# A nanobody against an Oligoflexus thioredoxin family protein

The starting design was a 113-residue nanobody (VHH), modelled against a thioredoxin family protein from Oligoflexus. Nothing was tested at the bench: all structures and effects on binding were computed.

Target sequence: MNEIQGSEAFQSKIIATGGSFLLDFWGPSCAPCIDLNRALEALENDYHGKLTFVKINADEEIDIATQYGIRGLPTLILIHKGKIVDRWIGVMAMATLKAKLDKALGALM

Starting nanobody: DVQLQASGGGSVQAGGSLRLSCVASQNISRFSLLGWYRQVPGSQRERVALILSRGIRYAGSVEGRFTISRDNAKNSIYLQMNNLKPEDSAVYYCRAFLTEFYWGQGTQVTVSS

Structure prediction before any mutation:
């Protein structure tokens, strides 16, 4: 799972591309984020060509985190064509995560 | 709800030192992030120094000059700033994380050449 560092990379790789992205806001300070990141890494290949997973360190990326109103971790943001489609806060099981992703992707089609 | 009160800012000549303090309204021993960030007008807030469960991390521009520390008995974190440079001039903010992020009010540091 690729990590975005800096507002310039975020703008050029995520916002300007017009694609579909799952933004994983995490941090080393967040123990539950480690388990969610493992679940996302296990699911990532299932969404190849449909949804690109990227992680953003909210301990470091203050302006990106502020732009998306990140107050707690973990937080997932679904982006399509540079716009927020959905937001999920807190820990969740892999089955729940997969169900949310599949529902959100179905709604985009 | 956590309140953070930062203090210790001021004006100093280049090469000088300042010590910032941040007092929390509750016990800091449980927080998984305690740290200092800074902001120059027109720029984004940037990490200066963090105390994490796995260790202390510094921005490259301040490493060797700044030291972060904590005193759990006083619910306080500190930033010792030595060999200050004009580019260190900024508003300094303390930050904490337990289940949510908390910000302190800023304290101004101004370094004259």
């Amino acid at each position: 799972m690729n990590e975005i560092q800096g507002s310039e990379a975020f703008q050029s790789k995520i916002i300007a591309t017009g694609g579909s992205f799952l933004l994983d806001f995490w941090g080393p300070s967040c123990a539950p984020c480690i388990d969610l990141n493992r679940a996302l890494e296990a699911l990532e290949n299932d969404y190849h060509g449909k949804l690109t997973f990227v992680k953003i360190n909210a301990d470091e990326e203050i302006d990106i985190a502020t732009q998306y109103g990140i107050r707690g971790l973990p937080t997932l943001i679904l982006i399509h064509k540079g716009k927020i489609v959905d937001r999920w806060i807190g820990v969740m099981a892999m089955a729940t995560l997969k169900a949310k992703l599949d529902k959100a992707l179905g709604a985009l089609m | 709800d956590v309140q953070l009160q930062a203090s210790g800012g001021g004006s100093v000549q280049a090469g000088g030192s300042l010590r910032l303090s941040c007092v929390a309204s509750q016990n800091i021993s449980r927080f998984s992030l305690l740290g200092w960030y800074r902001q120059v007008p027109g720029s984004q807030r940037e990490r200066v120094a963090l105390i994490l469960s796995r260790g202390i991390r510094y921005a490259g521009s301040v490493e060797g000059r700044f030291t972060i520390s904590r005193d759990n008995a006083k619910n306080s974190i500190y930033l010792q700033m030595n060999n200050l440079k004009p580019e260190d001039s900024a508003v300094y903010y303390c930050r904490a994380f337990l289940t949510e992020f908390y910000w302190g009010q800023g304290t101004q540091v101004t370094v004259s050449s």

Residues are numbered sequentially along each chain, not by an antibody convention.

The nanobody met the target with both loops and framework. In CDR1, S32 hydrogen-bonded to the backbone of target S29, and L33 lay against target S29 and D59. L52 of CDR2 also touched that serine. In CDR3, R95 hydrogen-bonded to the backbone of target A58, while F97 and F101 rested on target L73.

Framework residues Y37, R45 and W103 gathered around target I62, with Y37 also bonding to the target's backbone at D59. Binder Q44 hydrogen-bonded to target S7 and D63, and binder R47 formed a salt bridge with target E60.

Each variant was built on, and compared with, the best design so far, called the parent. Replacements always refer to the binder.

## L52->S and T99->H

Binder L52 lay against target S29, and binder T99 grazed target G72 and L73. Together, L52->S and T99->H were expected to lower affinity sharply. No reliable pose emerged, so the lost leucine contact could not be separated from the bulk of the histidine.

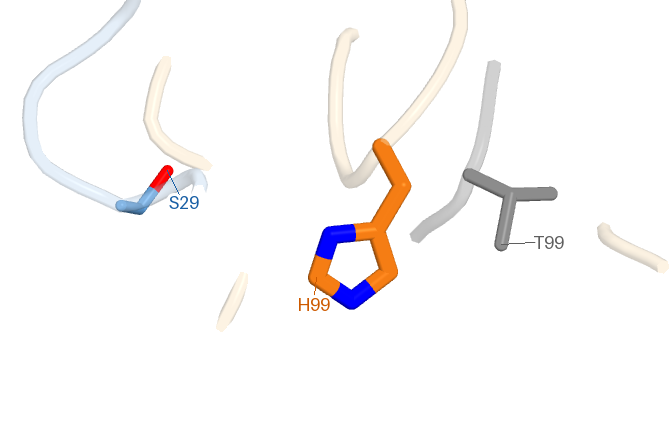
T99->H near target S29, with the old side chain gray, the new one orange and target residues blue. These views use one predicted model apiece and draw its polar contacts as dashes; only those that persist from model to model count as bonds in the text.

## E100->D and F101->Q

Binder E100 brushed target R71 and G72. Its neighbor F101 rested on target A58 and L73 and shared a backbone hydrogen bond with R71. For predicted binding, the pair was very harmful, and the complex could not be placed with confidence. Exchanging a well-seated ring for a polar amide was the likelier cause, though neither replacement was isolated.

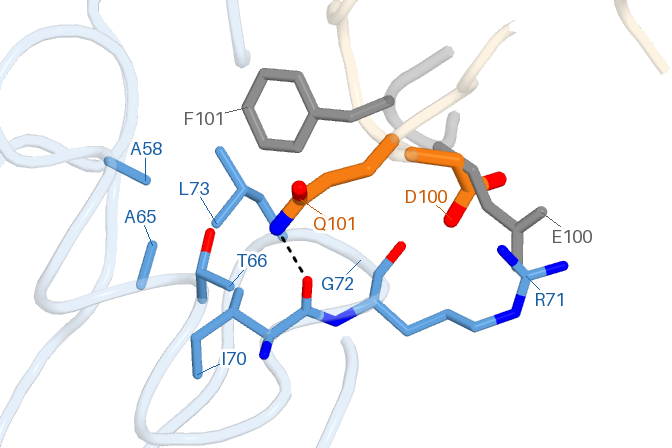
F101->Q and E100->D beside target A58, R71, G72 and L73.

## F97->L and E100->R

Binder F97 pressed on target L73, while binder E100 lay at the edge of target R71 and G72. This variant was dropped, with far weaker predicted binding and no dependable pose. Leucine offered less surface than phenylalanine, and arginine brought positive charge toward target R71; either could have mattered.

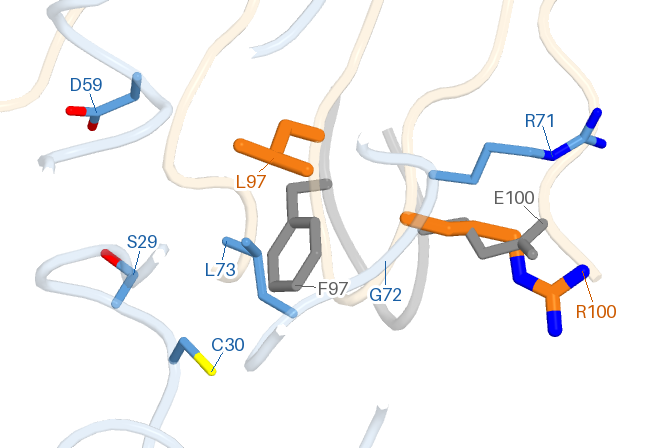
F97->L and E100->R with target C30, R71, G72 and L73.

## F97->S and T99->L

These replacements removed the binder ring lying on target L73 and enlarged a side chain that only skimmed target G72 and L73. The variant showed a large loss of predicted affinity, and its placement was uncertain. Serine could supply little of the ring's nonpolar surface, but the pair did not reveal the leucine's own effect.

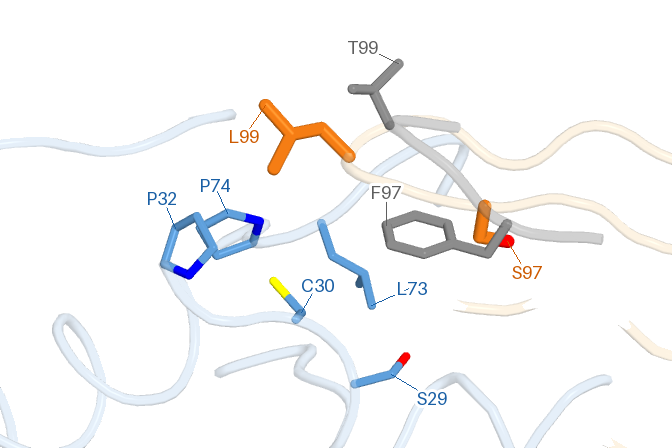
F97->S and T99->L near target C30, P32 and L73.

## R95->F and E100->W

Binder R95 donated a hydrogen bond to the backbone of target A58, and binder E100 had only glancing contact with target R71 and G72. With both made aromatic, modelled engagement with the target faded steeply, leaving no trustworthy pose. A phenyl ring cannot make the arginine's bond, although the bulky tryptophan may have contributed too.

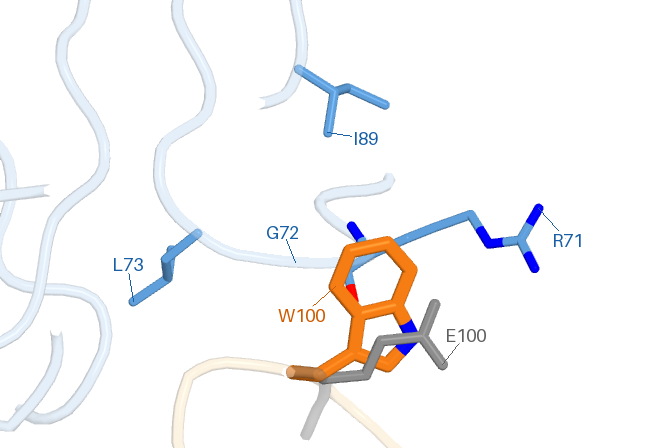
E100->W beside target R71, G72, L73 and I89.

## F97->I and F101->T

Both binder phenylalanines on target L73 were replaced, including the one that also covered target A58. The predicted outcome was a severe decline, without a settled binding mode. Two smaller, beta-branched side chains probably could not cover the same hydrophobic patch.

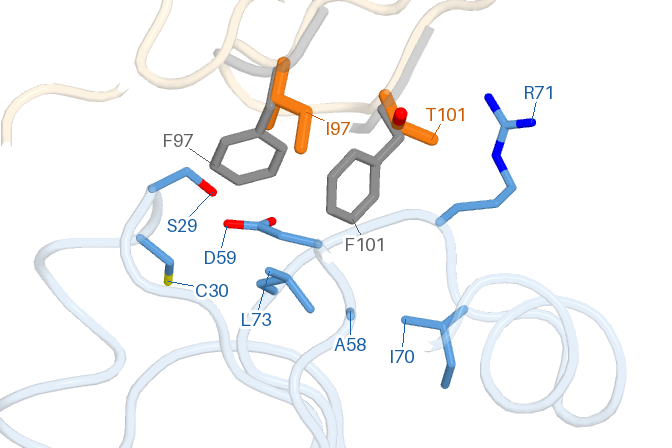
F97->I and F101->T superimposed on the parent's pose, with target C30, A58, R71 and L73.

## F97->L

Here the binder's F97, which lay on target L73, was changed alone. F97->L was expected to lower affinity, and again no pose was convincing. Since leucine is also hydrophobic, the position seemed to need the size or flat face of the ring. The decline was milder than with E100->R alongside, suggesting that the arginine had added a cost.

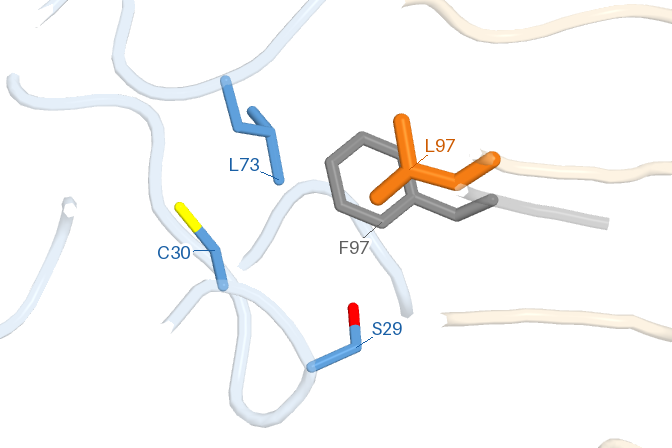
F97->L near target S29, C30 and L73.

## T99->S and E100->F

Binder T99 made slight contact with target G72 and L73, as E100 did with target R71 and G72. For predicted binding, the two replacements were inconsequential. S99 formed a backbone hydrogen bond with target L73, and F100 settled against target R71 and G72. The added contacts brought no clear advantage, so the parent was retained.

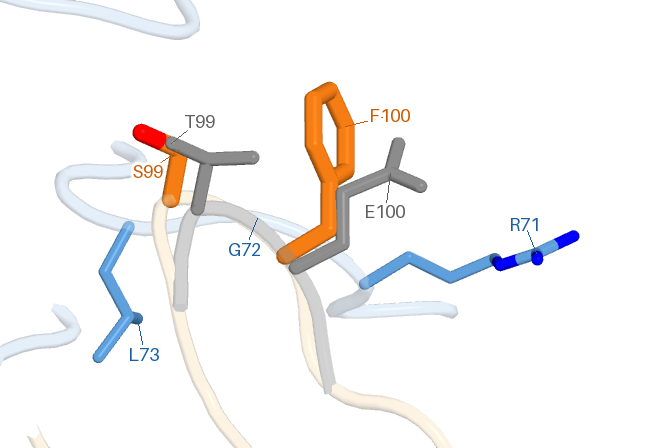
T99->S and E100->F beside target R71, G72 and L73.

## R95->W

This single replacement removed the binder arginine that bonded to the backbone of target A58. The variant was discarded, being predicted to bind far worse, with no credible pose. Like phenylalanine before it, tryptophan put a rigid ring where a slender, flexible hydrogen-bond donor had been, and probably could not reproduce its reach or fit.

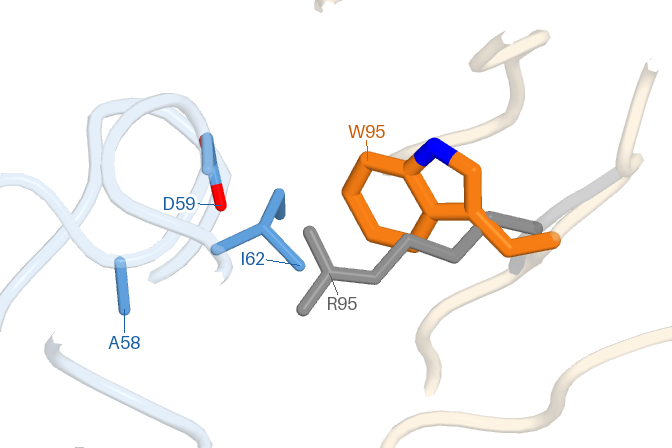
R95->W superimposed on the parent's pose, with target A58, D59 and I62.

## S32->G and E100->T

Binder S32 hydrogen-bonded to the backbone of target S29, while binder E100 just reached target R71 and G72. Predicted affinity fell a long way, and the binding mode was unresolved. Glycine lacks the hydroxyl and tends to loosen a loop, a plausible explanation, though the threonine's share was unknown.

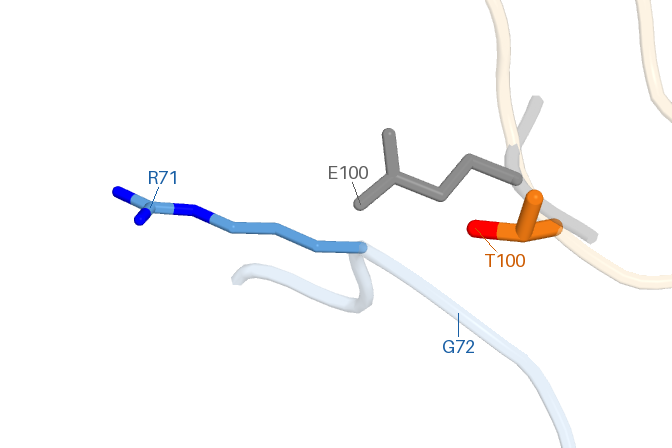
E100->T beside target R71 and G72.

## R30->S and L52->D

Binder R30, in CDR1, had no persistent contact with the target, and binder L52 leaned on target S29. With both replaced, modelled engagement intensified, and this variant became the parent. S30 still made no lasting contact, while D52 sat near target D59, an ordinarily unfavorable meeting of like charges. The contacts did not explain the gain, and neither replacement could be credited alone.

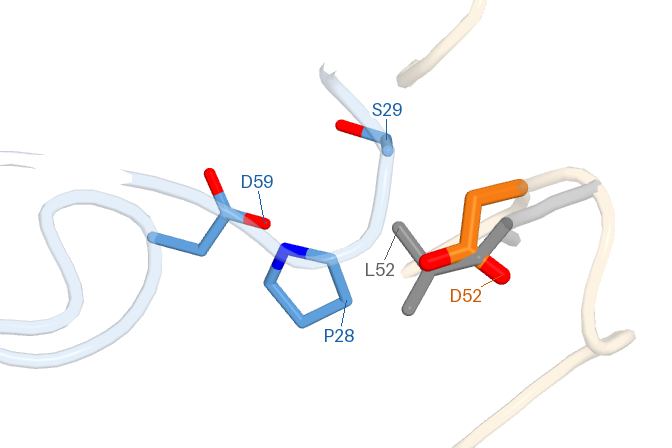
L52->D near target P28, S29 and D59.

## L50->P

Binder L50, in CDR2, only brushed target E60. The predicted outcome of introducing proline was essentially no change. P50 made no regular contact, and binder Y37 lost its bond to the backbone of target D59. Meanwhile binder R54 gained a salt bridge to target E60, and binder F97 and F101 reached target S29 and D59, respectively. These shifts may have cancelled out, and the proline was not kept.

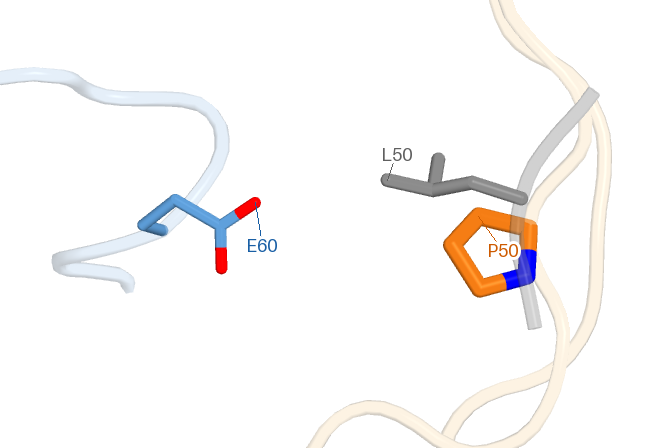
L50->P beside target E60.

## T99->L

Binder T99, still only skimming target G72 and L73, was now replaced alone. T99->L was expected to raise affinity, and it was carried forward. L99 packed against target P32 and formed a backbone hydrogen bond with target L73, although a salt bridge in the parent between binder E100 and target R71 was lost.

Serine had made the same backbone bond without a gain, so the nonpolar contact with the proline ring was the likelier benefit. The result also pointed to F97->S as the source of the earlier pair's decline.

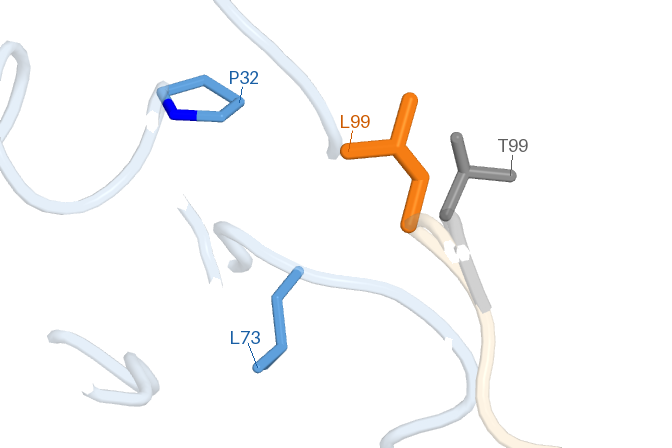
T99->L with target P32 and L73.

## F97->L and F101->Y

In this parent, binder F97 touched target C30 as well as L73, and binder F101 retained its contacts with target A58, R71 and L73. For predicted binding, the pair was harmful. Y101 preserved those contacts and added a hydrogen bond to target D59, but L97 scarcely reached target L73. The bonds from binder S32 and L99 to the target backbone also disappeared. As F97->L had been unfavorable alone, it probably accounted for the loss.

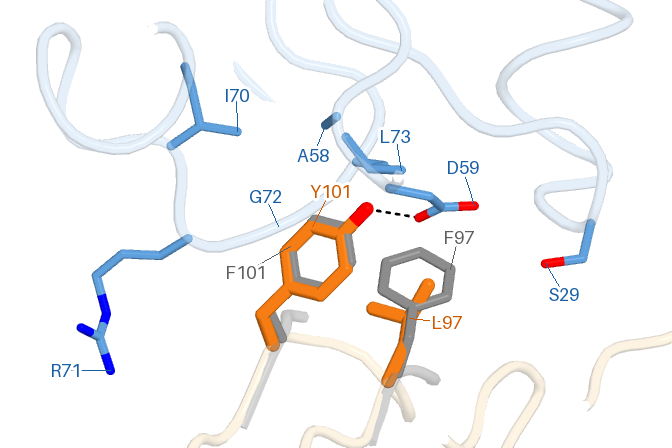
F97->L and F101->Y among target S29, A58, D59, R71 and L73.

## S32->H

Binder S32 nestled against target S29 and bonded to its backbone. The histidine variant was set aside, with much weaker predicted binding. H32 still touched target S29 but made no hydrogen bond, and the backbone bond between binder L99 and target L73 was lost too. The larger ring may have kept the loops from seating closely.

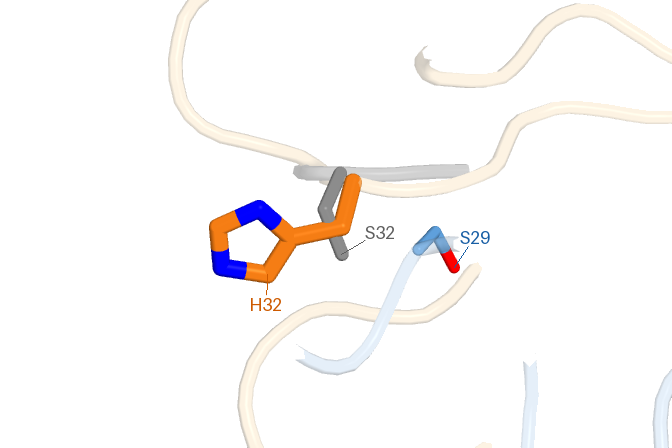
S32->H beside target S29.

## S32->K

The same binder serine, hydrogen-bonded to target S29, was exchanged for lysine. Predicted affinity dropped heavily. The nanobody adopted a different pose, in which K32 had no consistent target contact. Taken with the glycine and histidine variants, this suggested a site needing a short hydrogen-bond donor, which a long, charged one could not replace.

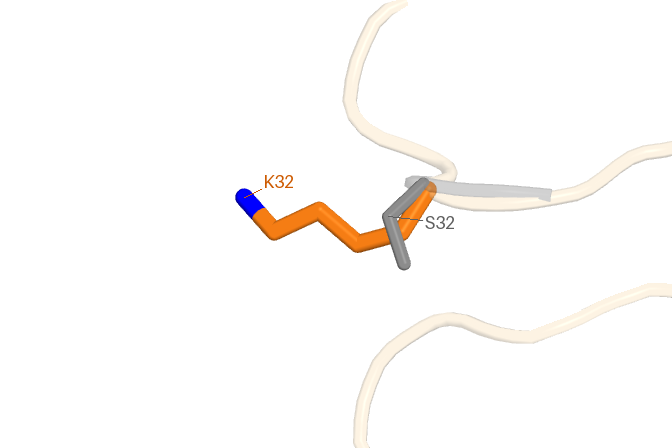
S32->K with parent and variant superimposed, and no target residue near enough to be drawn.

## L33->I and L99->F

Binder L33 lay against target D59, and binder L99 rested on target P32 while bonding to the backbone of L73. With both replaced, engagement was predicted to weaken greatly, and no pose could be trusted. Both positions stayed hydrophobic, so shape was the probable problem, whether the shifted branch at 33 or the larger ring at 99.

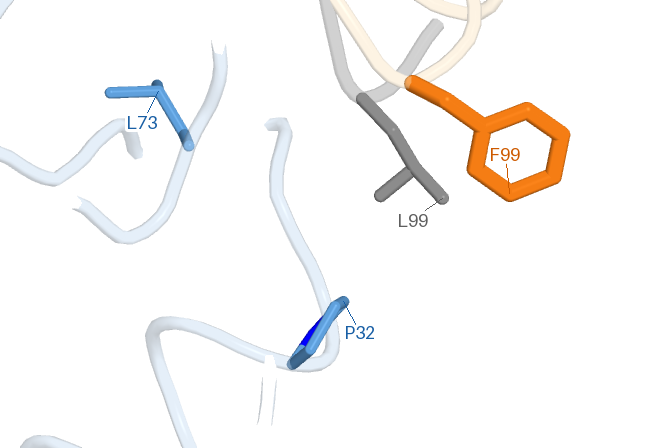
L99->F superimposed on the parent's pose, with target P32 and L73.

## D52->N and F97->I

Binder D52 sat close to the like-charged target D59, and binder F97 covered target C30 and L73. The computed outcome was a steep decline, with the nanobody's position left uncertain. Any relief from removing the charge was not evident. Every variant lacking F97 had fared worse, making the isoleucine the main suspect.

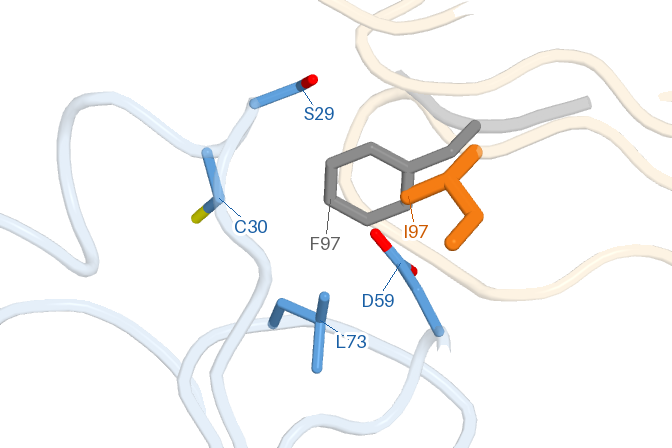
F97->I near target S29, C30, D59 and L73.

## L98->D and E100->F

Binder L98 had no sustained target contact, and binder E100 lightly touched target R71 and G72. Together, L98->D and E100->F were expected to raise affinity, and both were kept. D98 made no stable contact, and F100 only grazed the same two target residues, so the contacts left the gain unexplained. E100->F had earlier been part of a neutral pair, but on a different parent, which left the credit open.

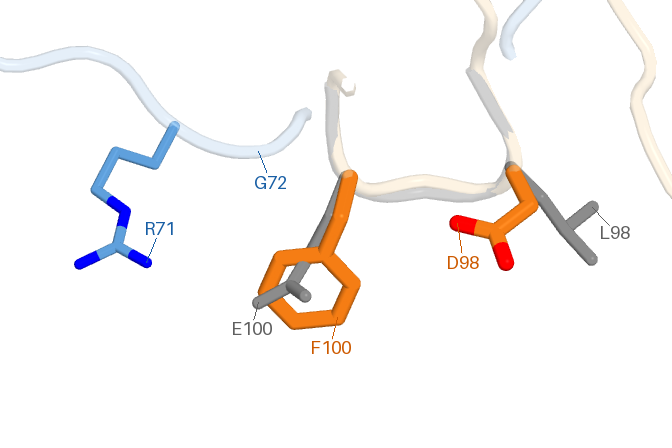
L98->D and E100->F near target R71 and G72.

## The resulting design

That last variant was the best overall, carrying R30->S, L52->D, L98->D, T99->L and E100->F. It was predicted to bind far better than the starting design, although its modelled interface was only moderately certain.

Final nanobody: DVQLQASGGGSVQAGGSLRLSCVASQNISSFSLLGWYRQVPGSQRERVALIDSRGIRYAGSVEGRFTISRDNAKNSIYLQMNNLKPEDSAVYYCRAFDLFFYWGQGTQVTVSS

Most original contacts persisted, though binder Q44 now touched target D63 without its hydrogen bonds. Besides the new contacts of L99, binder R54 rested on target P28 and binder R57 formed a salt bridge with target E60.

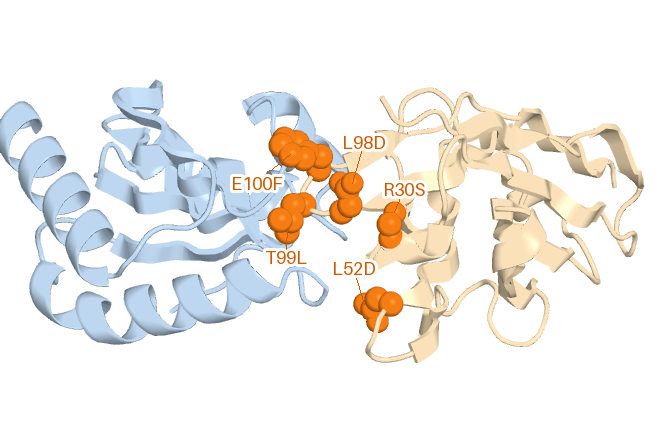
The whole final complex, with the target pale blue, the binder pale orange and side chains that differ from the start as orange spheres.

## What the target wants from a binder

The predictions favored nonpolar cover for the target's C30, P32, A58 and L73. In the binder, this meant phenylalanine at 97, leucine at 99 and an aromatic ring at 101, although that last position was never varied alone. They also favored hydrogen bonds to the target's backbone, from a small serine at 32 to target S29, from arginine at 95 to target A58, and from the main chain at 99 and 101 to target L73 and R71.

The binder's framework supplied Y37, R45 and W103 around target I62, and R47 opposite target E60. These persisted but were never replaced, so their importance was inferred from structure alone. Binder S30, D52, D98 and F100 arrived in favorable pairs without a clear structural reason.

The predictions argued against shrinking F97, enlarging S32 or putting an aromatic ring in place of R95. The one gain traced to a single replacement came from extending a marginal side chain onto a neighboring nonpolar surface, target P32, while those anchors stayed in place.